Client: Which surface of the target does this nanobody cover? The target is an Hpt domain-containing protein from Enterobacterales.

Target sequence: MSDPSFFQRFYVALEAYLQQAETEVRNGNLSAACKIAHKMLGLCQLFGTAEQTALCEQAENSQSLPNLRMILGDLRKMLTDNKSDRQ

Starting nanobody: QVQLVESGGGLVQAGGSLRLSCAASGFTSPISYMAWYRQAPGKEREWVAAIFVSNDAAKYADSVKGRFTISRDNAKNTVYLQMNSLKPEDTAVYYCYVSSEDSYWGQGTQVTVSA

Folding the sequences together gives this model.
């Protein structure tokens, strides 16, 4: 990871996918949300942490909207903590 | 009230085994997953393993795959970390983590692996 702009682009893309997946969950679209989670998984496998990858794997395999909502919430908490970890 | 009680840490020789336990109580909202993190002196806390409550899927950091096993006891809301083939590099304070409506952390238990 020799170029900070790749790191910034990764987090921008991951945030955008997460927002799209959250929207699909709010709209009741489980299949669409899981497909977005699959895209997030691919991104995390290349540039993310093992923890981010594990959460994305669980998200794409979700079989219910409540479970998927919880996992996306976990991803949101982790991304917020990474961006503003102050204490 | 929410409590996470960790146990099972200690001193062990390289190649040995330890089993960590974390008993979770007082939760009124569903638990999403339970996990273990560790922090060695002077280093950032790192994720070790997680188990997802909905389907008992277990996930591991690359550094512990094949040596550590995470599991849980549904009846007791207890998560375990079986640590085999321990290395000095595994020396750290191990923290129990539970994700529910909020994030909950245990107090930590020391694991020390001597050469």
């Amino acid at each position: 990871m020799s170029d900070p702009s790749f790191f910034q682009r990764f987090y921008v893309a991951l945030e955008a996918y997460l927002q799209q997946a959250e929207t699909e969950v709010r709209n009741g679209n489980l299949s669409a949300a899981c497909k977005i989670a699959h895209k997030m998984l691919g991104l995390c496998q290349l540039f993310g942490t093992a923890e981010q990858t594990a959460l994305c794997e669980q998200a794409e395999n979700s079989q219910s909207l409540p479970n998927l909502r919880m996992i996306l919430g976990d991803l949101r908490k982790m991304l917020t903590d990474n961006k503003s970890d102050r204490q | 009230q929410v409590q996470l009680v960790e146990s099972g840490g200690g001193l062990v020789q390289a190649g040995g085994s330890l089993r960590l336990s974390c008993a979770a109580s007082g939760f009124t909202s569903p638990i999403s997953y339970m996990a273990w993190y560790r922090q060695a002196p002077g280093k950032e806390r790192e994720w070790v393993a997680a188990i997802f409550v909905s389907n008992d899927a277990a996930k591991y950091a690359d550094s512990v795959k094949g040596r550590f096993t995470i599991s849980r006891d549904n009846a007791k809301n207890t998560v375990y970390l079986q640590m085999n083939s321990l290395k000095p590099e595994d020396t750290a304070v191990y923290y129990c983590y539970v994700s529910s409506e909020d994030s909950y952390w245990g107090q930590g238990t020391q694991v020390t692996v001597s050469a």

Consultant: It covers a helical face where the target's nonpolar A50, A54, L55 and M70 lie among the acidic E51, E57 and D74, the polar Q58 and the basic K77. All three binding loops, CDR1 to CDR3, take part, along with the nanobody's framework residues Y37 and W47. Numbering is sequential along each chain and follows no antibody scheme. Every structure and binding outcome discussed here is a computed prediction, not a measurement.

Client: Call the best design so far the template, beginning with this one. The first candidate carries S100→N in CDR3, where the serine's backbone hydrogen-bonds to the target's K77. How does it compare?

Consultant: It is a large predicted loss, and the nanobody can no longer be placed reliably on the target. Asparagine could make the same backbone bond, so that contact alone doesn't explain the result.

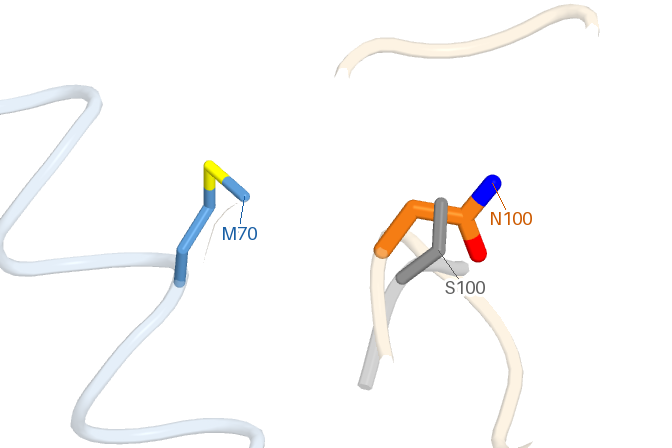
S100→N near the target's M70, overlaid on the template's pose, with the old side chain gray, the new one orange and the target's residues blue. Throughout, dashed lines are the polar contacts of just the one model drawn; the text goes by what most predictions agree on, which may be fewer bonds.

Client: What about E101→I, next along CDR3? The glutamate only grazes the target's K77.

Consultant: That is predicted to be very harmful. The nanobody shifts, and isoleucine finds no lasting partner. A charged side chain may suit this edge of the interface better than an unburied hydrophobic one.

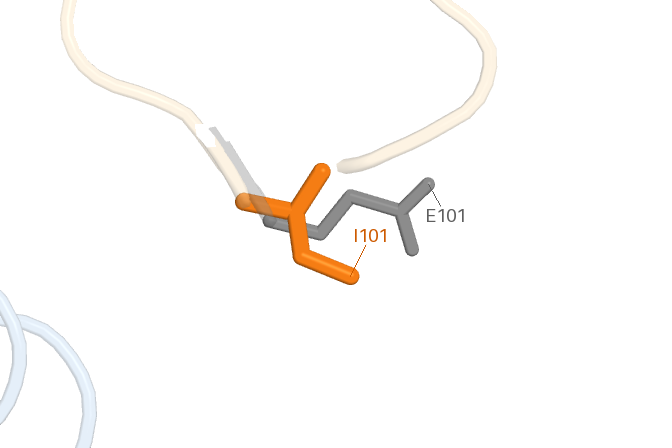
E101→I, with no target residue near enough to be shown.

Client: Y97 in CDR3 also has only marginal contact with the target's K77. What does Y97→G do?

Consultant: It brings a large predicted loss and leaves the binding arrangement uncertain. So faint a contact hardly accounts for that. Glycine removes the ring and loosens the backbone, so perhaps the tyrosine helps hold the loop in shape.

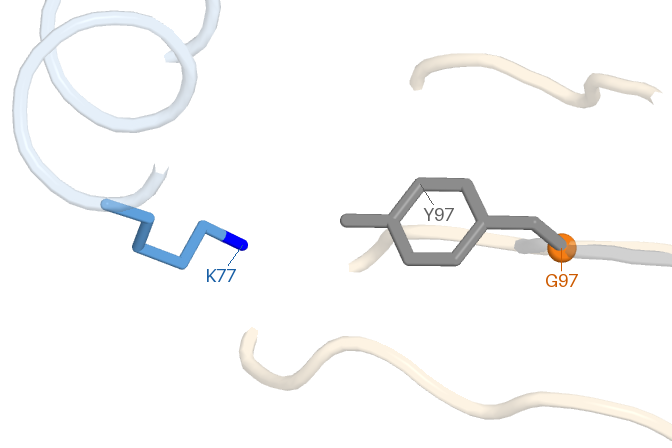
Y97→G on the template's pose, beside the target's K77.

Client: In CDR2, A57 just brushes the target's Q58. How does A57→Y fare?

Consultant: The substitution is predicted to be very harmful, and no dependable complex emerges. There may be too little room for a ring where a methyl group sits.

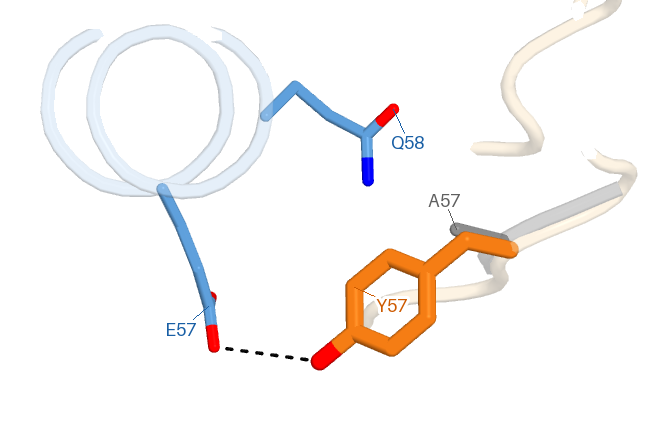
A57→Y with the target's E57 and Q58.

Client: Back at the nanobody's Y97, on the fringe of the target's K77, what about Y97→I?

Consultant: The predicted loss is large, with no clear placement on the target. Since neither glycine nor isoleucine serves, I infer that the position needs something particular to tyrosine, such as its flat ring or its hydroxyl.

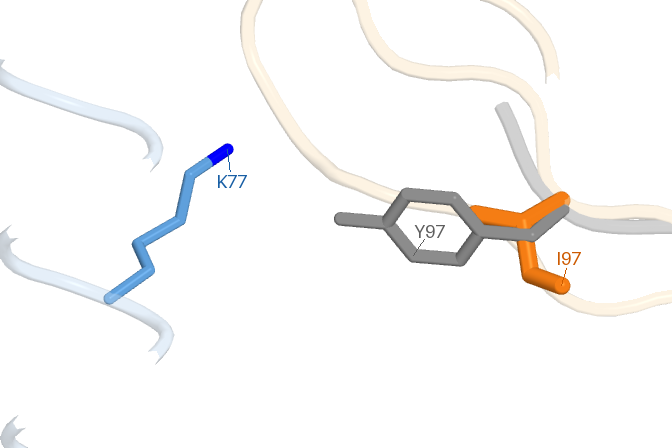
Y97→I overlaid on the template's pose, near the target's K77.

Client: K59 in CDR2 rests against the target's A54 and forms a salt bridge with its E57. What happens with K59→L?

Consultant: Leucine is predicted to be very harmful, and its contacts can't be assigned with confidence. It could still cover a small nonpolar patch, but it offers E57 no polar partner, which may be the cost.

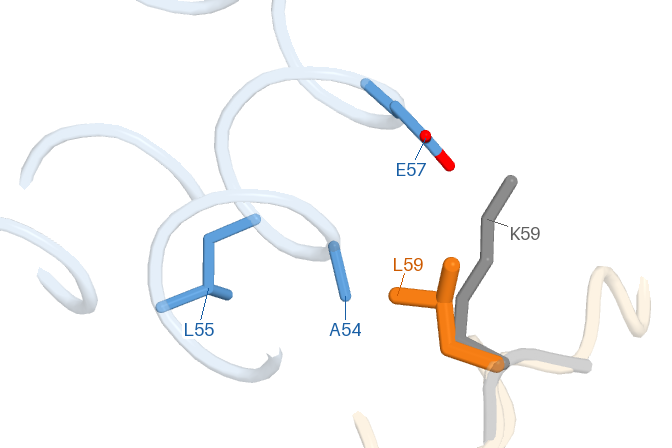
K59→L on the template's pose, with the target's A54, L55 and E57.

Client: And S103→L in CDR3, where the serine lies just within reach of the target's K77?

Consultant: That gives a large predicted loss, without a trustworthy model of the complex. A bulky hydrocarbon is probably a poorer neighbor for the lysine's charged tip than a small hydroxyl.

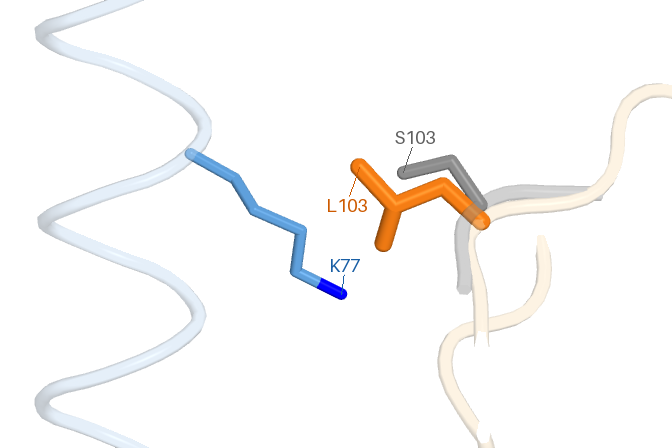
S103→L placed on the template's pose, next to the target's K77.

Client: F52 in CDR2 lies against the target's L55 and Q58. What comes of F52→Y?

Consultant: It is predicted to be very harmful, and the nanobody's position becomes uncertain. Tyrosine adds only a hydroxyl, which suggests a snug site where an extra polar atom either clashes or is buried without a partner.

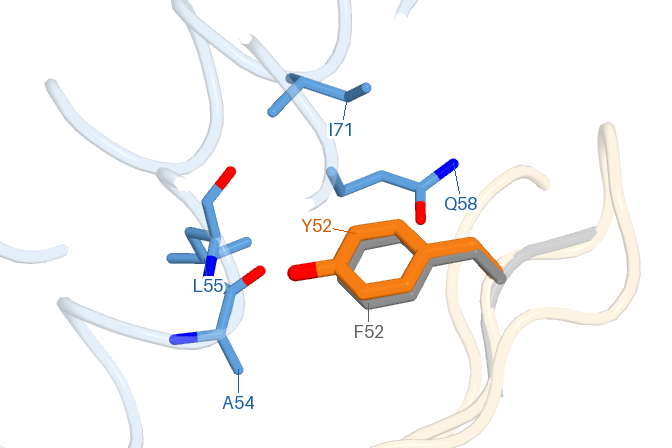
F52→Y on the template's pose, among the target's A54, L55, Q58 and I71.

Client: S99 in CDR3 hydrogen-bonds to the target's D74 and K77. How about S99→E?

Consultant: A large predicted loss follows, with no reliable binding geometry. Glutamate might pair with K77, but it would also bring negative charge up to D74, and that repulsion plausibly dominates.

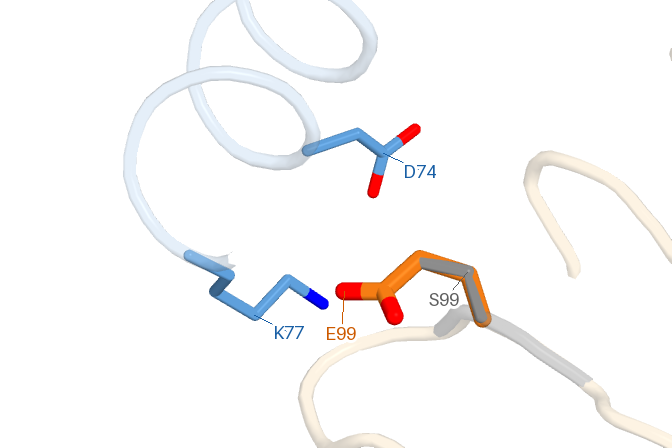
S99→E overlaid on the template's pose, with the target's D74 and K77.

Client: What does F52→I do to the nanobody, replacing the ring that meets the target's L55 and Q58?

Consultant: It is predicted to be very harmful, leaving no convincing placement. Being hydrophobic seems insufficient here, as a branched side chain lacks the ring's reach and flat face. The starting design remains the template.

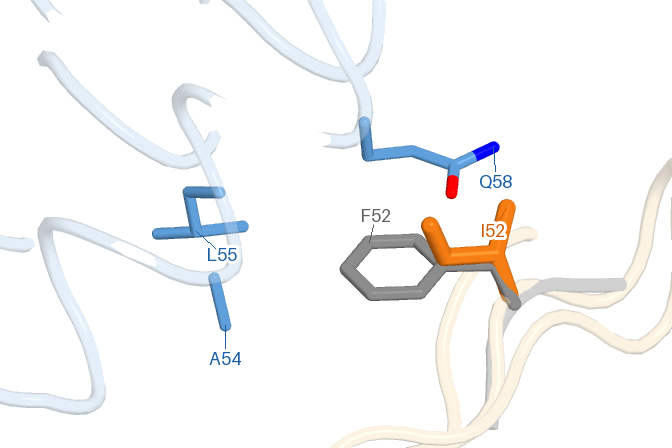
F52→I on the template's pose, facing the target's A54, L55 and Q58.

Client: In CDR1, S32 touches the target's M70 and hydrogen-bonds to its D74. What is the result of S32→A?

Consultant: This is a predicted gain, and the candidate becomes the template. Alanine keeps the M70 contact and gives up the hydrogen bond. Meanwhile the nanobody's Y33 gains a hydrogen bond to D74, and its D102 forms a salt bridge with the target's K77. A methyl group probably suits the methionine, and losing a polar contact can be affordable when a neighbor takes it over.

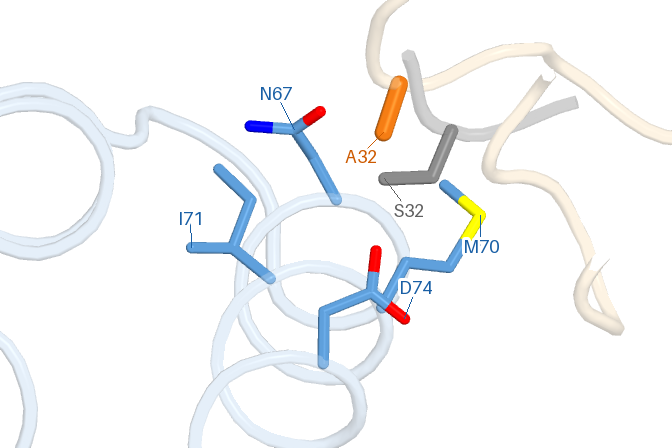
S32→A with the target's N67, M70, I71 and D74.

Client: On that template, what about K59→Y? The lysine contacts the target's A54 and pairs with its E57.

Consultant: Tyrosine is predicted to be helpful, so it joins A32 in the template. It lies across the target's A54, E57 and Q58 and hydrogen-bonds to both E57 and Q58. The salt bridge thus appears dispensable if the replacement combines a broad surface with a polar group, which leucine lacks.

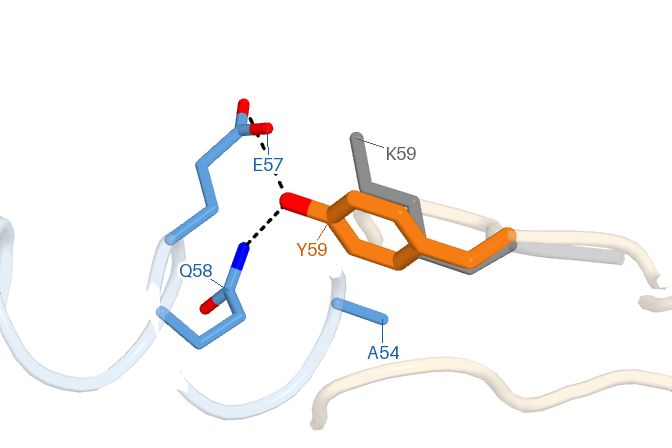
K59→Y beside the target's A54, E57 and Q58.

Client: With A32 and Y59 in place, the nanobody's F52 sits against the target's L55, Q58 and I71. How does F52→I fare in this setting?

Consultant: It is a predicted loss, so phenylalanine stays. The nanobody adopts a different pose, with isoleucine touching the target's E57 instead. Losses on both templates suggest that the ring helps seat the nanobody on this face.

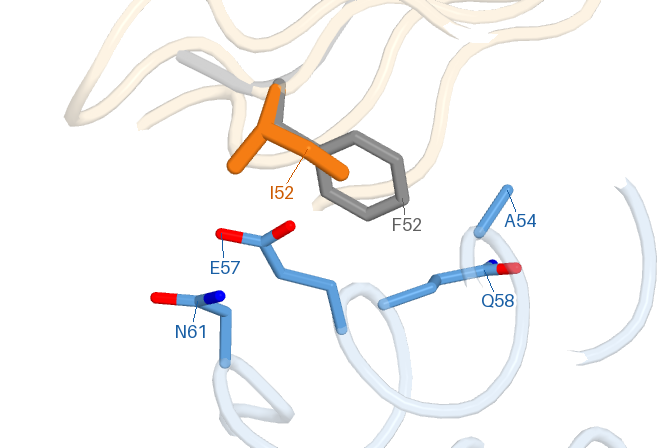
F52→I with the template laid onto the candidate's pose, showing the target's A54, E57, Q58 and N61.

Client: The template's S103 now hydrogen-bonds to the target's K77. What does S103→V do?

Consultant: Valine is predicted to be very harmful. It still touches K77, but its side chain cannot form a hydrogen bond. Together with the leucine result, this points to the value of a small polar residue here.

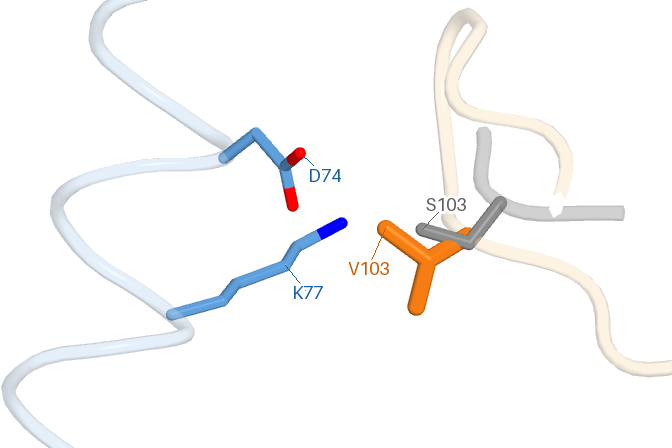
S103→V near the target's D74 and K77.

Client: The template's Y59 spans the target's A54, E57 and Q58, with hydrogen bonds to the latter two. What about Y59→D?

Consultant: The predicted loss is large, and the complex is too uncertain to read contacts from. Aspartate removes the ring and would put an acid near the target's E57, and either could be responsible.

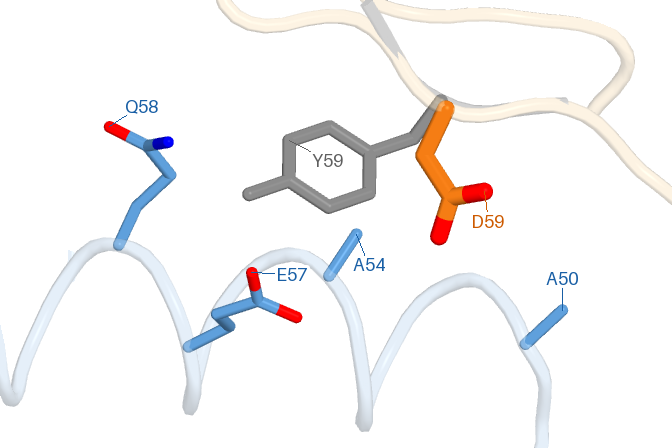
Y59→D on the template's pose, with the target's A50, A54, E57 and Q58.

Client: And Y59→H, starting from those same tyrosine contacts?

Consultant: Histidine is predicted to be harmless, about level with tyrosine, and the template keeps Y59. It touches the target's A54 and Q58 and retains the hydrogen bond to Q58, but loses E57. Elsewhere, the nanobody's W47 reaches A54, and its E101 forms a salt bridge with the target's R69. A ring that can hydrogen-bond seems to be the useful common feature, though those added contacts may also compensate.

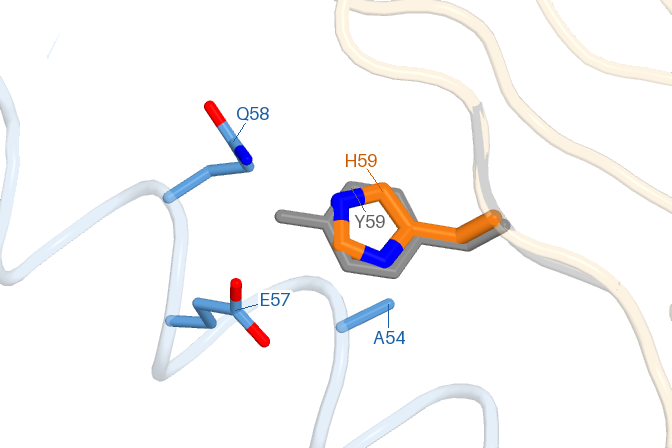
Y59→H alongside the target's A54, E57 and Q58.

Client: The template's S99 hydrogen-bonds to the target's D74. What happens with S99→K?

Consultant: It yields a predicted gain and is carried into the template. Lysine extends along the target's M70 and D74 and forms a salt bridge with D74. The nanobody's E101 also pairs with the target's R69. The new charge lies close to the target's K77, but the favorable contacts apparently outweigh that repulsion. Given the loss with glutamate, D74 seems to set the charge preference at this position.

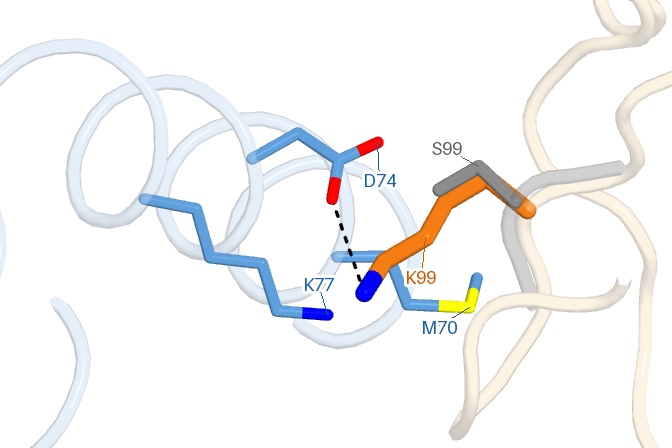
S99→K with the target's M70, D74 and K77.

Client: Which design comes out best overall?

Consultant: The one carrying S32→A + K59→Y + S99→K. It represents a large predicted gain over the start, and its interface is modelled with confidence.

Final nanobody: QVQLVESGGGLVQAGGSLRLSCAASGFTSPIAYMAWYRQAPGKEREWVAAIFVSNDAAYYADSVKGRFTISRDNAKNTVYLQMNSLKPEDTAVYYCYVKSEDSYWGQGTQVTVSA

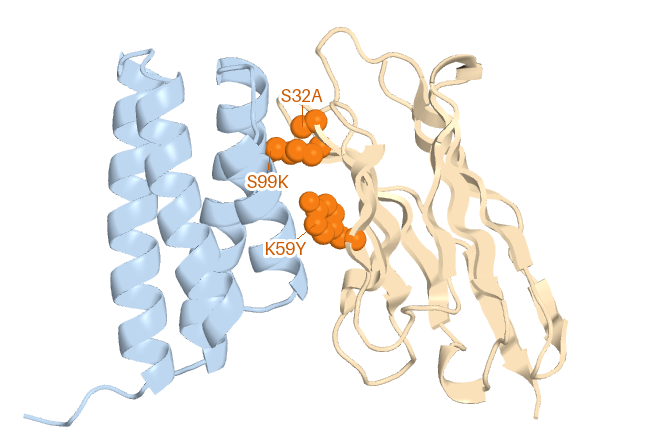
The whole final complex, with the target pale blue, the nanobody pale orange and the side chains that differ from the start as orange spheres.

Client: So what does this target want from a binder?

Consultant: The predictions favor aromatic side chains over the target's stretch from A50 to Q58. The nanobody's F52 covers the target's A54, L55, Q58 and I71, and phenylalanine is preferred to both tyrosine and isoleucine. Position 59 does best with a hydrogen-bonding ring, either tyrosine or histidine. The nanobody's Y37 bonds to the target's E51, its W47 covers A50 and E51, and its N55 bonds to Q58, although no candidate tests those positions.

Around the target's M70 and D74, the predictions favor a small nonpolar alanine at nanobody position 32 and a long, positive lysine at 99, with Y33 and Y97 supplying hydrogen bonds to D74. The target's basic residues are best met by polar partners: the nanobody's E101 for R69 and its S103 for K77.

They argue against acids at nanobody positions 59 and 99, which face the target's own acids, and against purely aliphatic side chains at 59, 101 and 103. They also disfavor tyrosine at 57, asparagine at 100 and removing the ring at 97. Even a residue that scarcely meets this target can be costly to replace.